Reshaping a minibinder against molybdenum cofactor guanylyltransferase

A tryptophan on a beta strand, offering both its ring and its backbone to a partner, marks this site on molybdenum cofactor guanylyltransferase from Magnetococcus marinus. Every structure and effect described here is predicted, and none is measured.

Target sequence: MLLWKGIPLWQHVFTRMAPQVASLTLLYSGNPTIFPEGLPITADLRRGHLGPLAGVETALTRMRTEWLFTAPVDLPLLPRDCVAQMALRAKQGDVLVVCAESCNRIHGTVALWHRKVLPNVQQALDEKRYGVLDFLRQTGFATCSFMRRDDGVDPFLNLNRPEDFQHLPKD

Starting binder, 81 residues: QDDDSSSSGGFESGLIVAPYEPYLLTGDVEEAKRVIREKLESMKHLPRSIIKEILRDMLEIFKKYGADEELIRFVEELLNQ

Predicted complex (target, then binder):
């Protein structure tokens, strides 16, 4: 479990996301006892560690809202209003998925998913097509573009090692 | 280059999932208040400083995206508790 400023990465992301969404659940296929008791954690409905589409399926199957937001736990610099920006793009009504884009990269796991996409997700998983970007290209999606931060850092930078954190700005 | 990158969402990495309640999109102030109260109850185990950070961020989002003034005032009152 990687720490930044003495706090686990997932908690940084959780704190960034909590203001933007109604509720949060962690989809995690590893040992859940490494997390605090009471944290909403669930595993994918499908066995086999099939990647993030299986998590999307699980969440879409269980939710009662029209849209689902997803983000990986390793993006502690995630914009504080990214869900609102992506929701404005979704409001145009022409797509079932809106993905974040920054620095010429599409972040397929930072996405807003309409509930109607569930059959497409299930079909891809049934056919053993687990790639998120390939799924999005076949299904259709829109992007919501985000600029670099004022310090020049990509807001969707994933952090993999403790030493990489030492050079980051305080916030 | 691999499945652990955020774009591919590696098999062993965690994914935060959030049913999105579009209260900024619908303008339903009473629904939004209810959701916020439930959210705070579910987070009461967190340090007060973290709860305040969440409320400040929520308030900034509401102001930036033109939420109803009643909702903005509701969050401001929660911050002062």
């Amino acid at each position: 479990m990687l720490l930044w400023k003495g706090i686990p990465l997932w908690q940084h992301v959780f704190t960034r996301m909590a203001p933007q969404v109604a509720s949060l659940t962690l989809l995690y296929s590893g040992n859940p006892t490494i997390f605090p008791e009471g944290l909403p954690i669930t595993a994918d409905l499908r066995r086999g560690h099939l990647g993030p589409l299986a998590g999307v399926e699980t969440a879409l199957t269980r939710m009662r809202t029209e849209w689902l937001f997803t983000a990986p736990v390793d993006l502690p610099l995630l914009p504080r209003d990214c869900v609102a920006q992506m929701a404005l793009r979704a409001k145009q009504g022409d797509v079932l998925v809106v993905c974040a884009e920054s620095c010429n990269r599409i972040h397929g796991t930072v996405a807003l998913w309409h509930r109607k996409v569930l059959p497409n997700v299930q079909q891809a998983l049934d056919e053993k097509r687990y790639g998120v970007l390939d799924f999005l290209r076949q299904t259709g999606f829109a992007t919501c573009s985000f600029m670099r931060r004022d310090d020049g850092v990509d807001p969707f930078l994933n952090l993999n090692r403790p030493e990489d954190f030492q050079h980051l700005p305080k916030d | 280059q691999d499945d652990d990158s955020s774009s591919s969402g590696g098999f062993e990495s965690g994914l935060i999932v959030a049913p999105y309640e579009p209260y900024l999109l619908t303008g339903d102030v009473e629904e939004a208040k209810r959701v916020i109260r439930e959210k705070l109850e579910s987070m009461k185990h967190l340090p007060r400083s973290i709860i305040k950070e969440i409320l400040r961020d929520m308030l900034e989002i509401f102001k930036k995206y033109g939420a109803d003034e009643e909702l903005i005032r509701f969050v401001e009152e929660l911050l002062n508790q």

The binder's strand, Leu15 to Pro19, and its flanking residues hydrogen-bond to the target's backbone, with binder Tyr20 against that tryptophan, Trp67. The binder's second helix crosses target Pro19, Arg80 and Asp81. Each step alters the template, meaning the best binder so far.

The likely effect of glutamine in place of Phe11 is that binding gets neither stronger nor weaker. Neither side chain makes lasting target contact from this loop ahead of the strand, and the template stands.

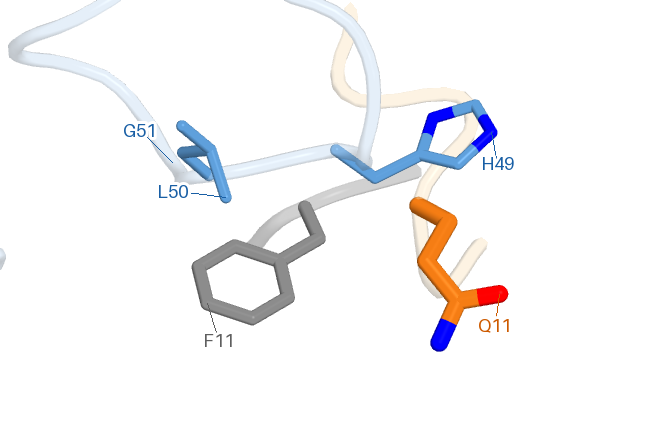
Glutamine (orange) in place of Phe11 (gray), with target His49, Leu50 and Gly51 (blue). In every panel, a dashed line is a polar contact in that particular model; the description keeps to bonds found in a majority of the models.

Introducing leucine in place of Glu12 and glutamine in place of Ile61 is predicted to lower binding. Leu12 gains target Trp10, Phe35 and Val73, while Gln61, on the second helix, leaves target Pro19 and Gln20 for Asp81 and the Arg80 backbone. Lost nonpolar packing may outweigh the gains; neither swap is kept.

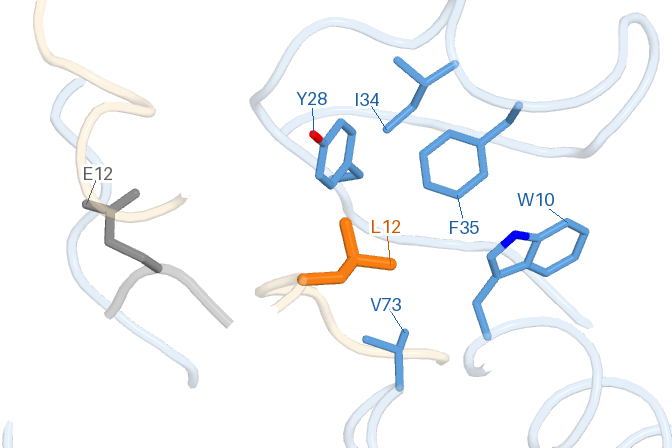
Leucine in place of Glu12, with target Trp10, Tyr28, Phe35 and Val73.

Should tyrosine in place of Lys39 and methionine in place of Ile61 be adopted, the target is expected to be held more weakly. From the first helix, Lys39 hydrogen-bonds to the backbone of target Ala18, Val21 and Ala22; tyrosine keeps only the Ala18 bond. Met61 loses target Pro19, so either swap could be responsible.

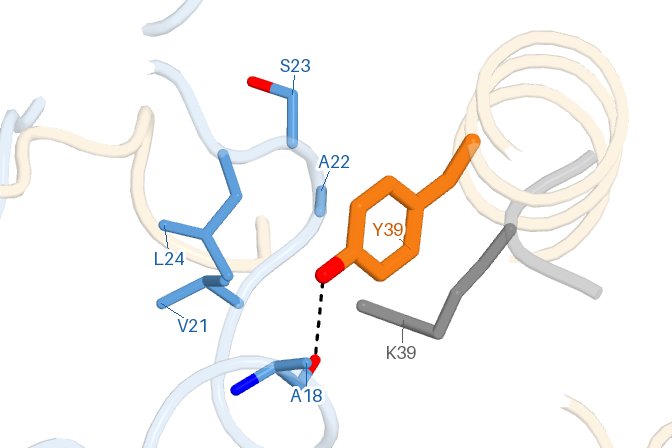
Tyrosine in place of Lys39, with target Ala18, Val21 and Ala22.

The predicted effect of isoleucine in place of Glu12 and serine in place of Ile61 is much weaker binding. No reliable bound arrangement emerges, so contacts cannot explain it, though serine may be too small and polar to cover target Pro19.

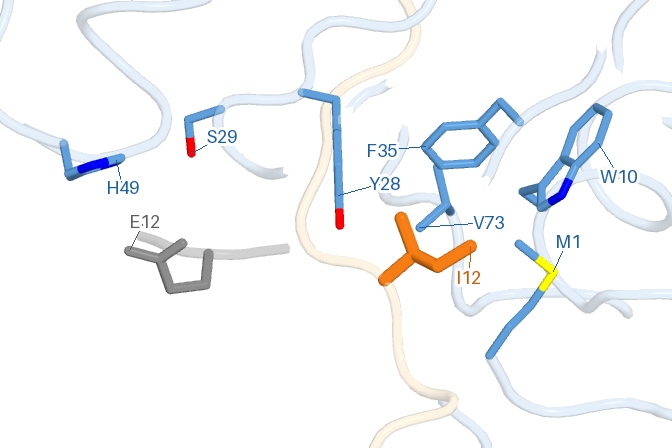
Isoleucine in place of Glu12, overlaid on the template's pose, with target Trp10, Tyr28 and Phe35.

Introducing glutamate in place of Phe11 is expected to leave binding intact. Like glutamine, it finds no steady partner. Binder Ile16 picks up target Phe14 without evident benefit, and the starting design remains the template.

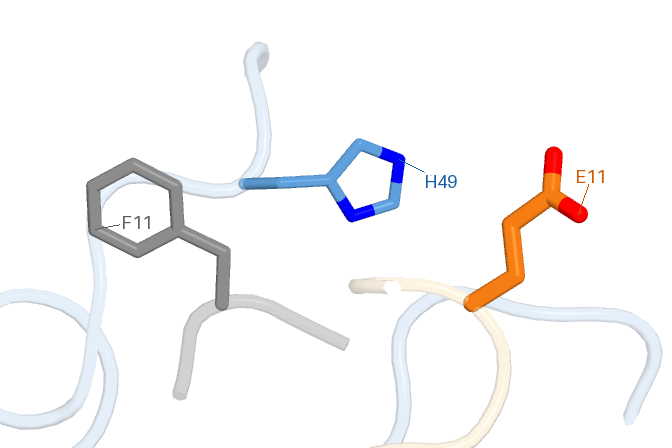
Glutamate in place of Phe11, with target His49.

Should the binder take leucine in place of Pro19, asparagine in place of Tyr20 and arginine in place of Tyr65, its predicted hold is far weaker. The complex cannot be modelled with confidence. In the template, Tyr20 lies against target Trp67, Val83, Ala87 and Leu112, and Tyr65 hydrogen-bonds to target Asp81, so losing both rings is a plausible cause.

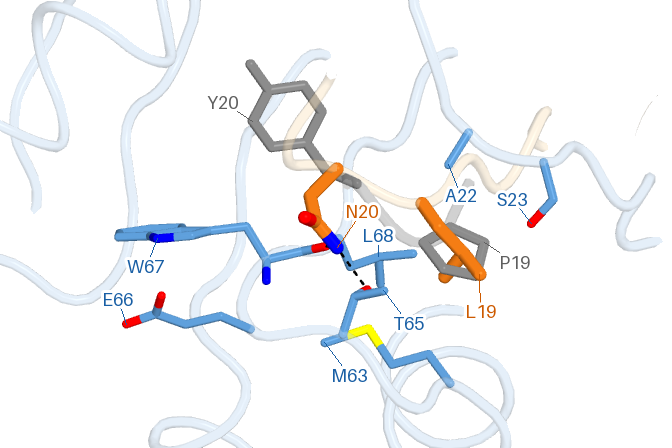
Leucine and asparagine in place of binder Pro19 and Tyr20, with target Met63, Thr65 and Trp67.

The computed effect of phenylalanine in place of Ile16 is that binding gets stronger. This strand position keeps its backbone bond to target Ala71 and its contacts with Val13, Leu24 and Val73, and now reaches target Trp10, Phe14, Met17 and Leu26. The larger ring seems to fill a hydrophobic pocket more completely, and it joins the template.

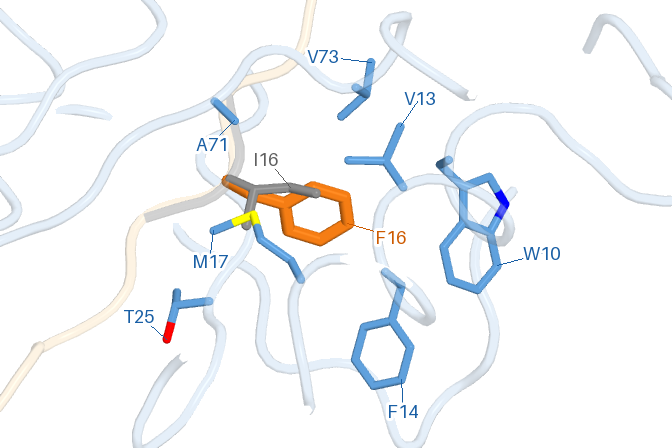
Phenylalanine in place of Ile16, with target Trp10, Val13, Phe14 and Met17.

Introducing lysine in place of Phe11 and phenylalanine in place of His45 is predicted to raise binding. In the current template Phe11 touches target Leu2, Leu9, Leu159 and Asn160, which lysine abandons. In another loop, His45 only grazes target Gly38, whereas Phe45 settles against Pro36, Gly38 and Leu39. That nonpolar contact may supply the gain, but the swaps are not separated. Both carry forward.

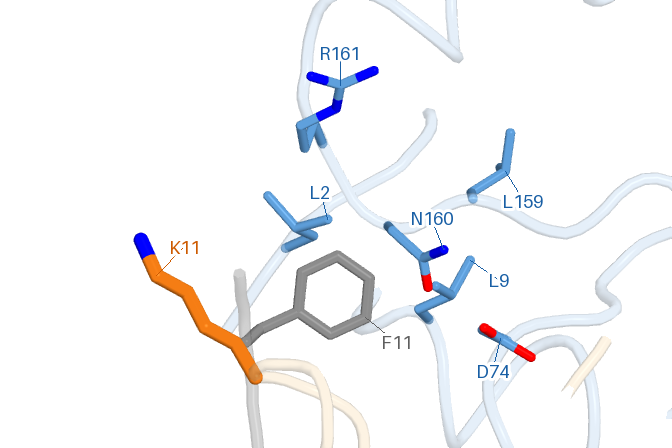
Lysine in place of Phe11, with target Leu2, Leu9, Leu159 and Asn160.

Should arginine in place of Gln1, serine in place of Glu21 and glutamate in place of Asp57 be adopted, the target is expected to be held about equally tightly. Arg1 just brushes target Leu133, Ser21 gives up target Thr65, and Glu57 preserves the salt bridge to target Arg80, suggesting that either acid serves. The template is unchanged.

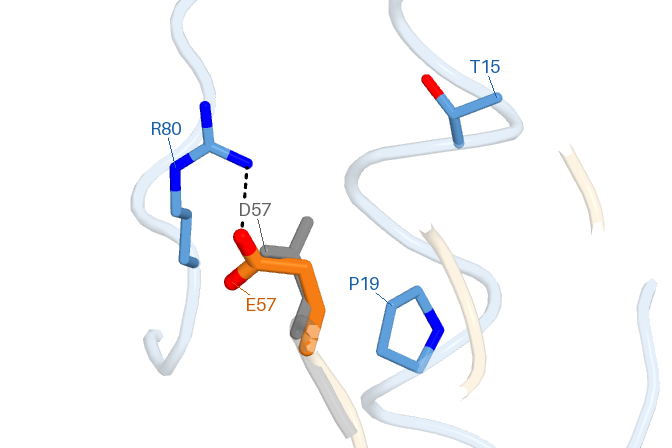
Glutamate in place of Asp57, with target Thr15, Pro19 and Arg80.

The modelled effect of alanine in place of Ser8 and methionine in place of Leu15 is that binding stays about level. Position 8 remains free of the target. Met15 keeps the backbone bond to target Leu27 and trades Ala71 and Pro72 for Pro52 and Gly55, apparently an even exchange. Neither swap is retained.

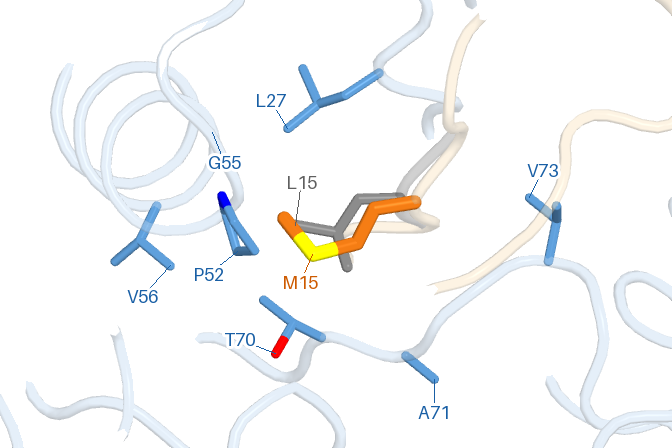
Methionine in place of Leu15, with target Leu27, Pro52, Gly55 and Thr70.

Introducing alanine in place of Glu53 and glutamate in place of Ile54 is predicted to lower binding sharply. Both second-helix positions lose target Thr15, and Glu54 also loses target Ala18, keeping only Pro19. A charge on this largely nonpolar patch is probably costly, though the alanine may contribute.

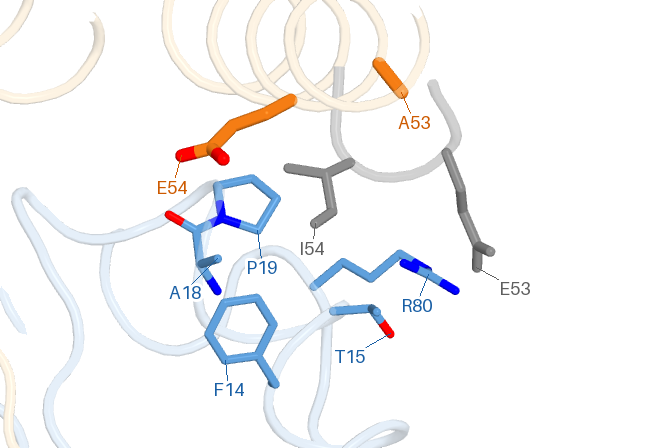
Alanine and glutamate in place of Glu53 and Ile54, with target Thr15, Ala18 and Pro19.

Should the binder adopt leucine in place of Glu12, lysine in place of Ala18 and glutamine in place of Met58, its expected grip is much weaker. Leu12 finds target Leu26 and Val73, and Gln58 bonds to the backbone of target Pro19, but the binder shifts, losing backbone bonds to target Leu27, Phe69 and Val73. Lys18 has no stable contact and may not fit where alanine meets target Val21.

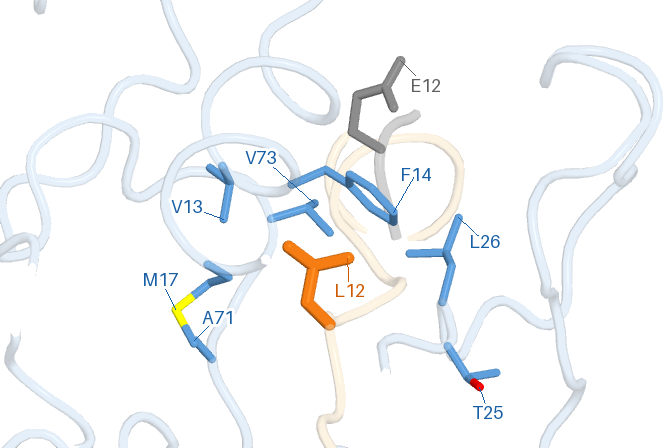
Leucine in place of Glu12, with target Leu26 and Val73.

The predicted effect of leucine in place of Val17, aspartate in place of Pro19 and leucine in place of Ile61 is stronger binding. Leu17 still rests on target Leu27 and Ala59, and Leu61 exchanges target Pro19 for Asp81. Asp19 adds backbone bonds to target Ala22 and Ser23, plausibly helped by the amide hydrogen that proline lacks. No swap can claim the gain alone, and all three enter the template.

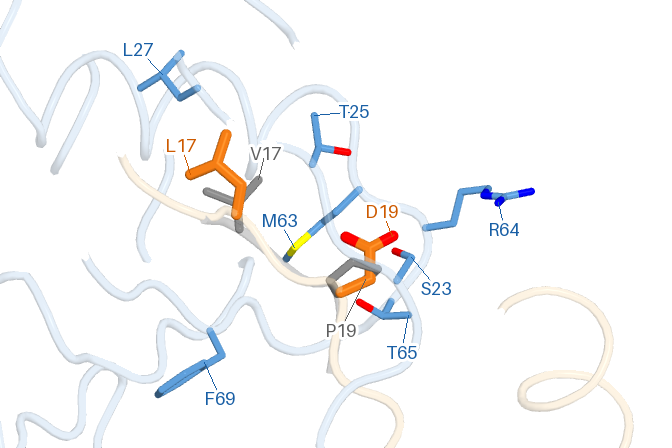
Leucine and aspartate in place of binder Val17 and Pro19, with target Ser23, Leu27 and Met63.

Introducing asparagine in place of Leu15 is expected to lower binding. The backbone bond to target Leu27 survives, but packing against Leu27, Pro52, Thr70, Ala71 and Pro72 disappears. Since methionine is tolerated, the position appears to need nonpolar bulk, and leucine stays.

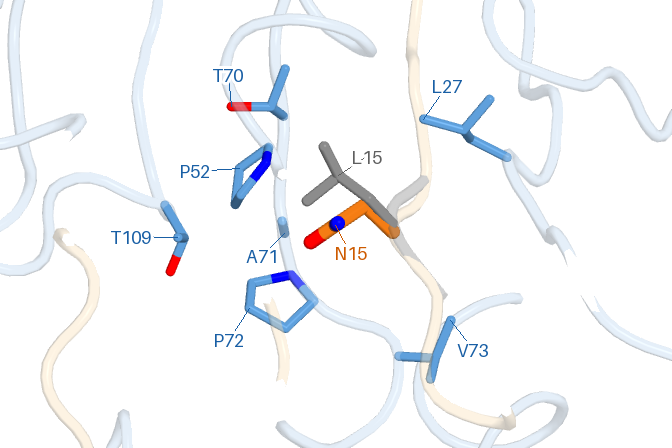
Asparagine in place of Leu15, with target Leu27, Pro52, Thr70 and Pro72.

Should valine in place of Ile50 be adopted, the target is predicted to be held about as tightly. Both side chains merely skim target Gln11 and Thr15 from the second helix, so little seems at stake, and the template keeps isoleucine.

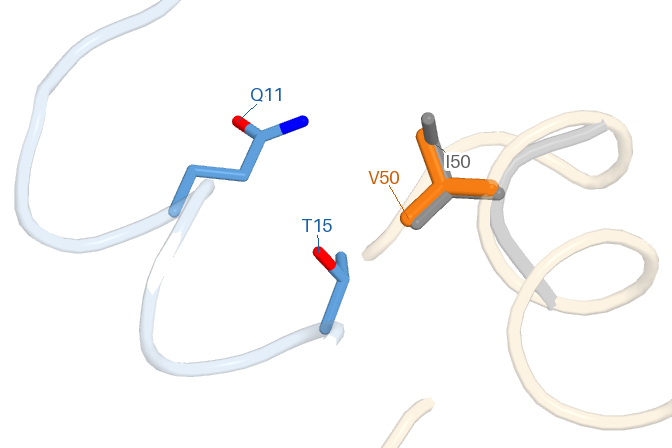
Valine in place of Ile50, with target Gln11 and Thr15.

The best design overall carries Lys11, Phe16, Leu17, Asp19, Phe45 and Leu61. It is predicted to bind far better than the start, through a confidently modelled interface.

Final sequence: QDDDSSSSGGKESGLFLADYEPYLLTGDVEEAKRVIREKLESMKFLPRSIIKEILRDMLELFKKYGADEELIRFVEELLNQ

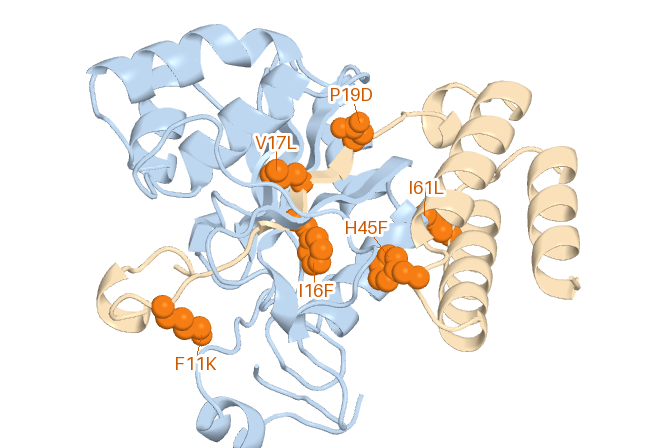
The final complex, with the target pale blue, the binder pale orange and the changed side chains as orange spheres.

The predictions favor a binder whose residues 14 to 20 pair with the target's backbone, with leucine or methionine at 15 and phenylalanine at 16. Less directly, since the swaps come in groups, they support an aliphatic residue at 17, a small one at 18, aspartate at 19 and tyrosine at 20 against target Trp67.

Around that strand, they favor binder Lys39 for hydrogen bonding, an aromatic ring at 45, nonpolar side chains at 54, 58 and 61, an acid at 57 for target Arg80, and Tyr65 beside target Asp81. Binder positions 11 and 50 look tolerant. The things to avoid are a short polar residue at 15 and, more tentatively, charge at 18 or 54, polar residues at 61, and giving up the tyrosines at 20 and 65.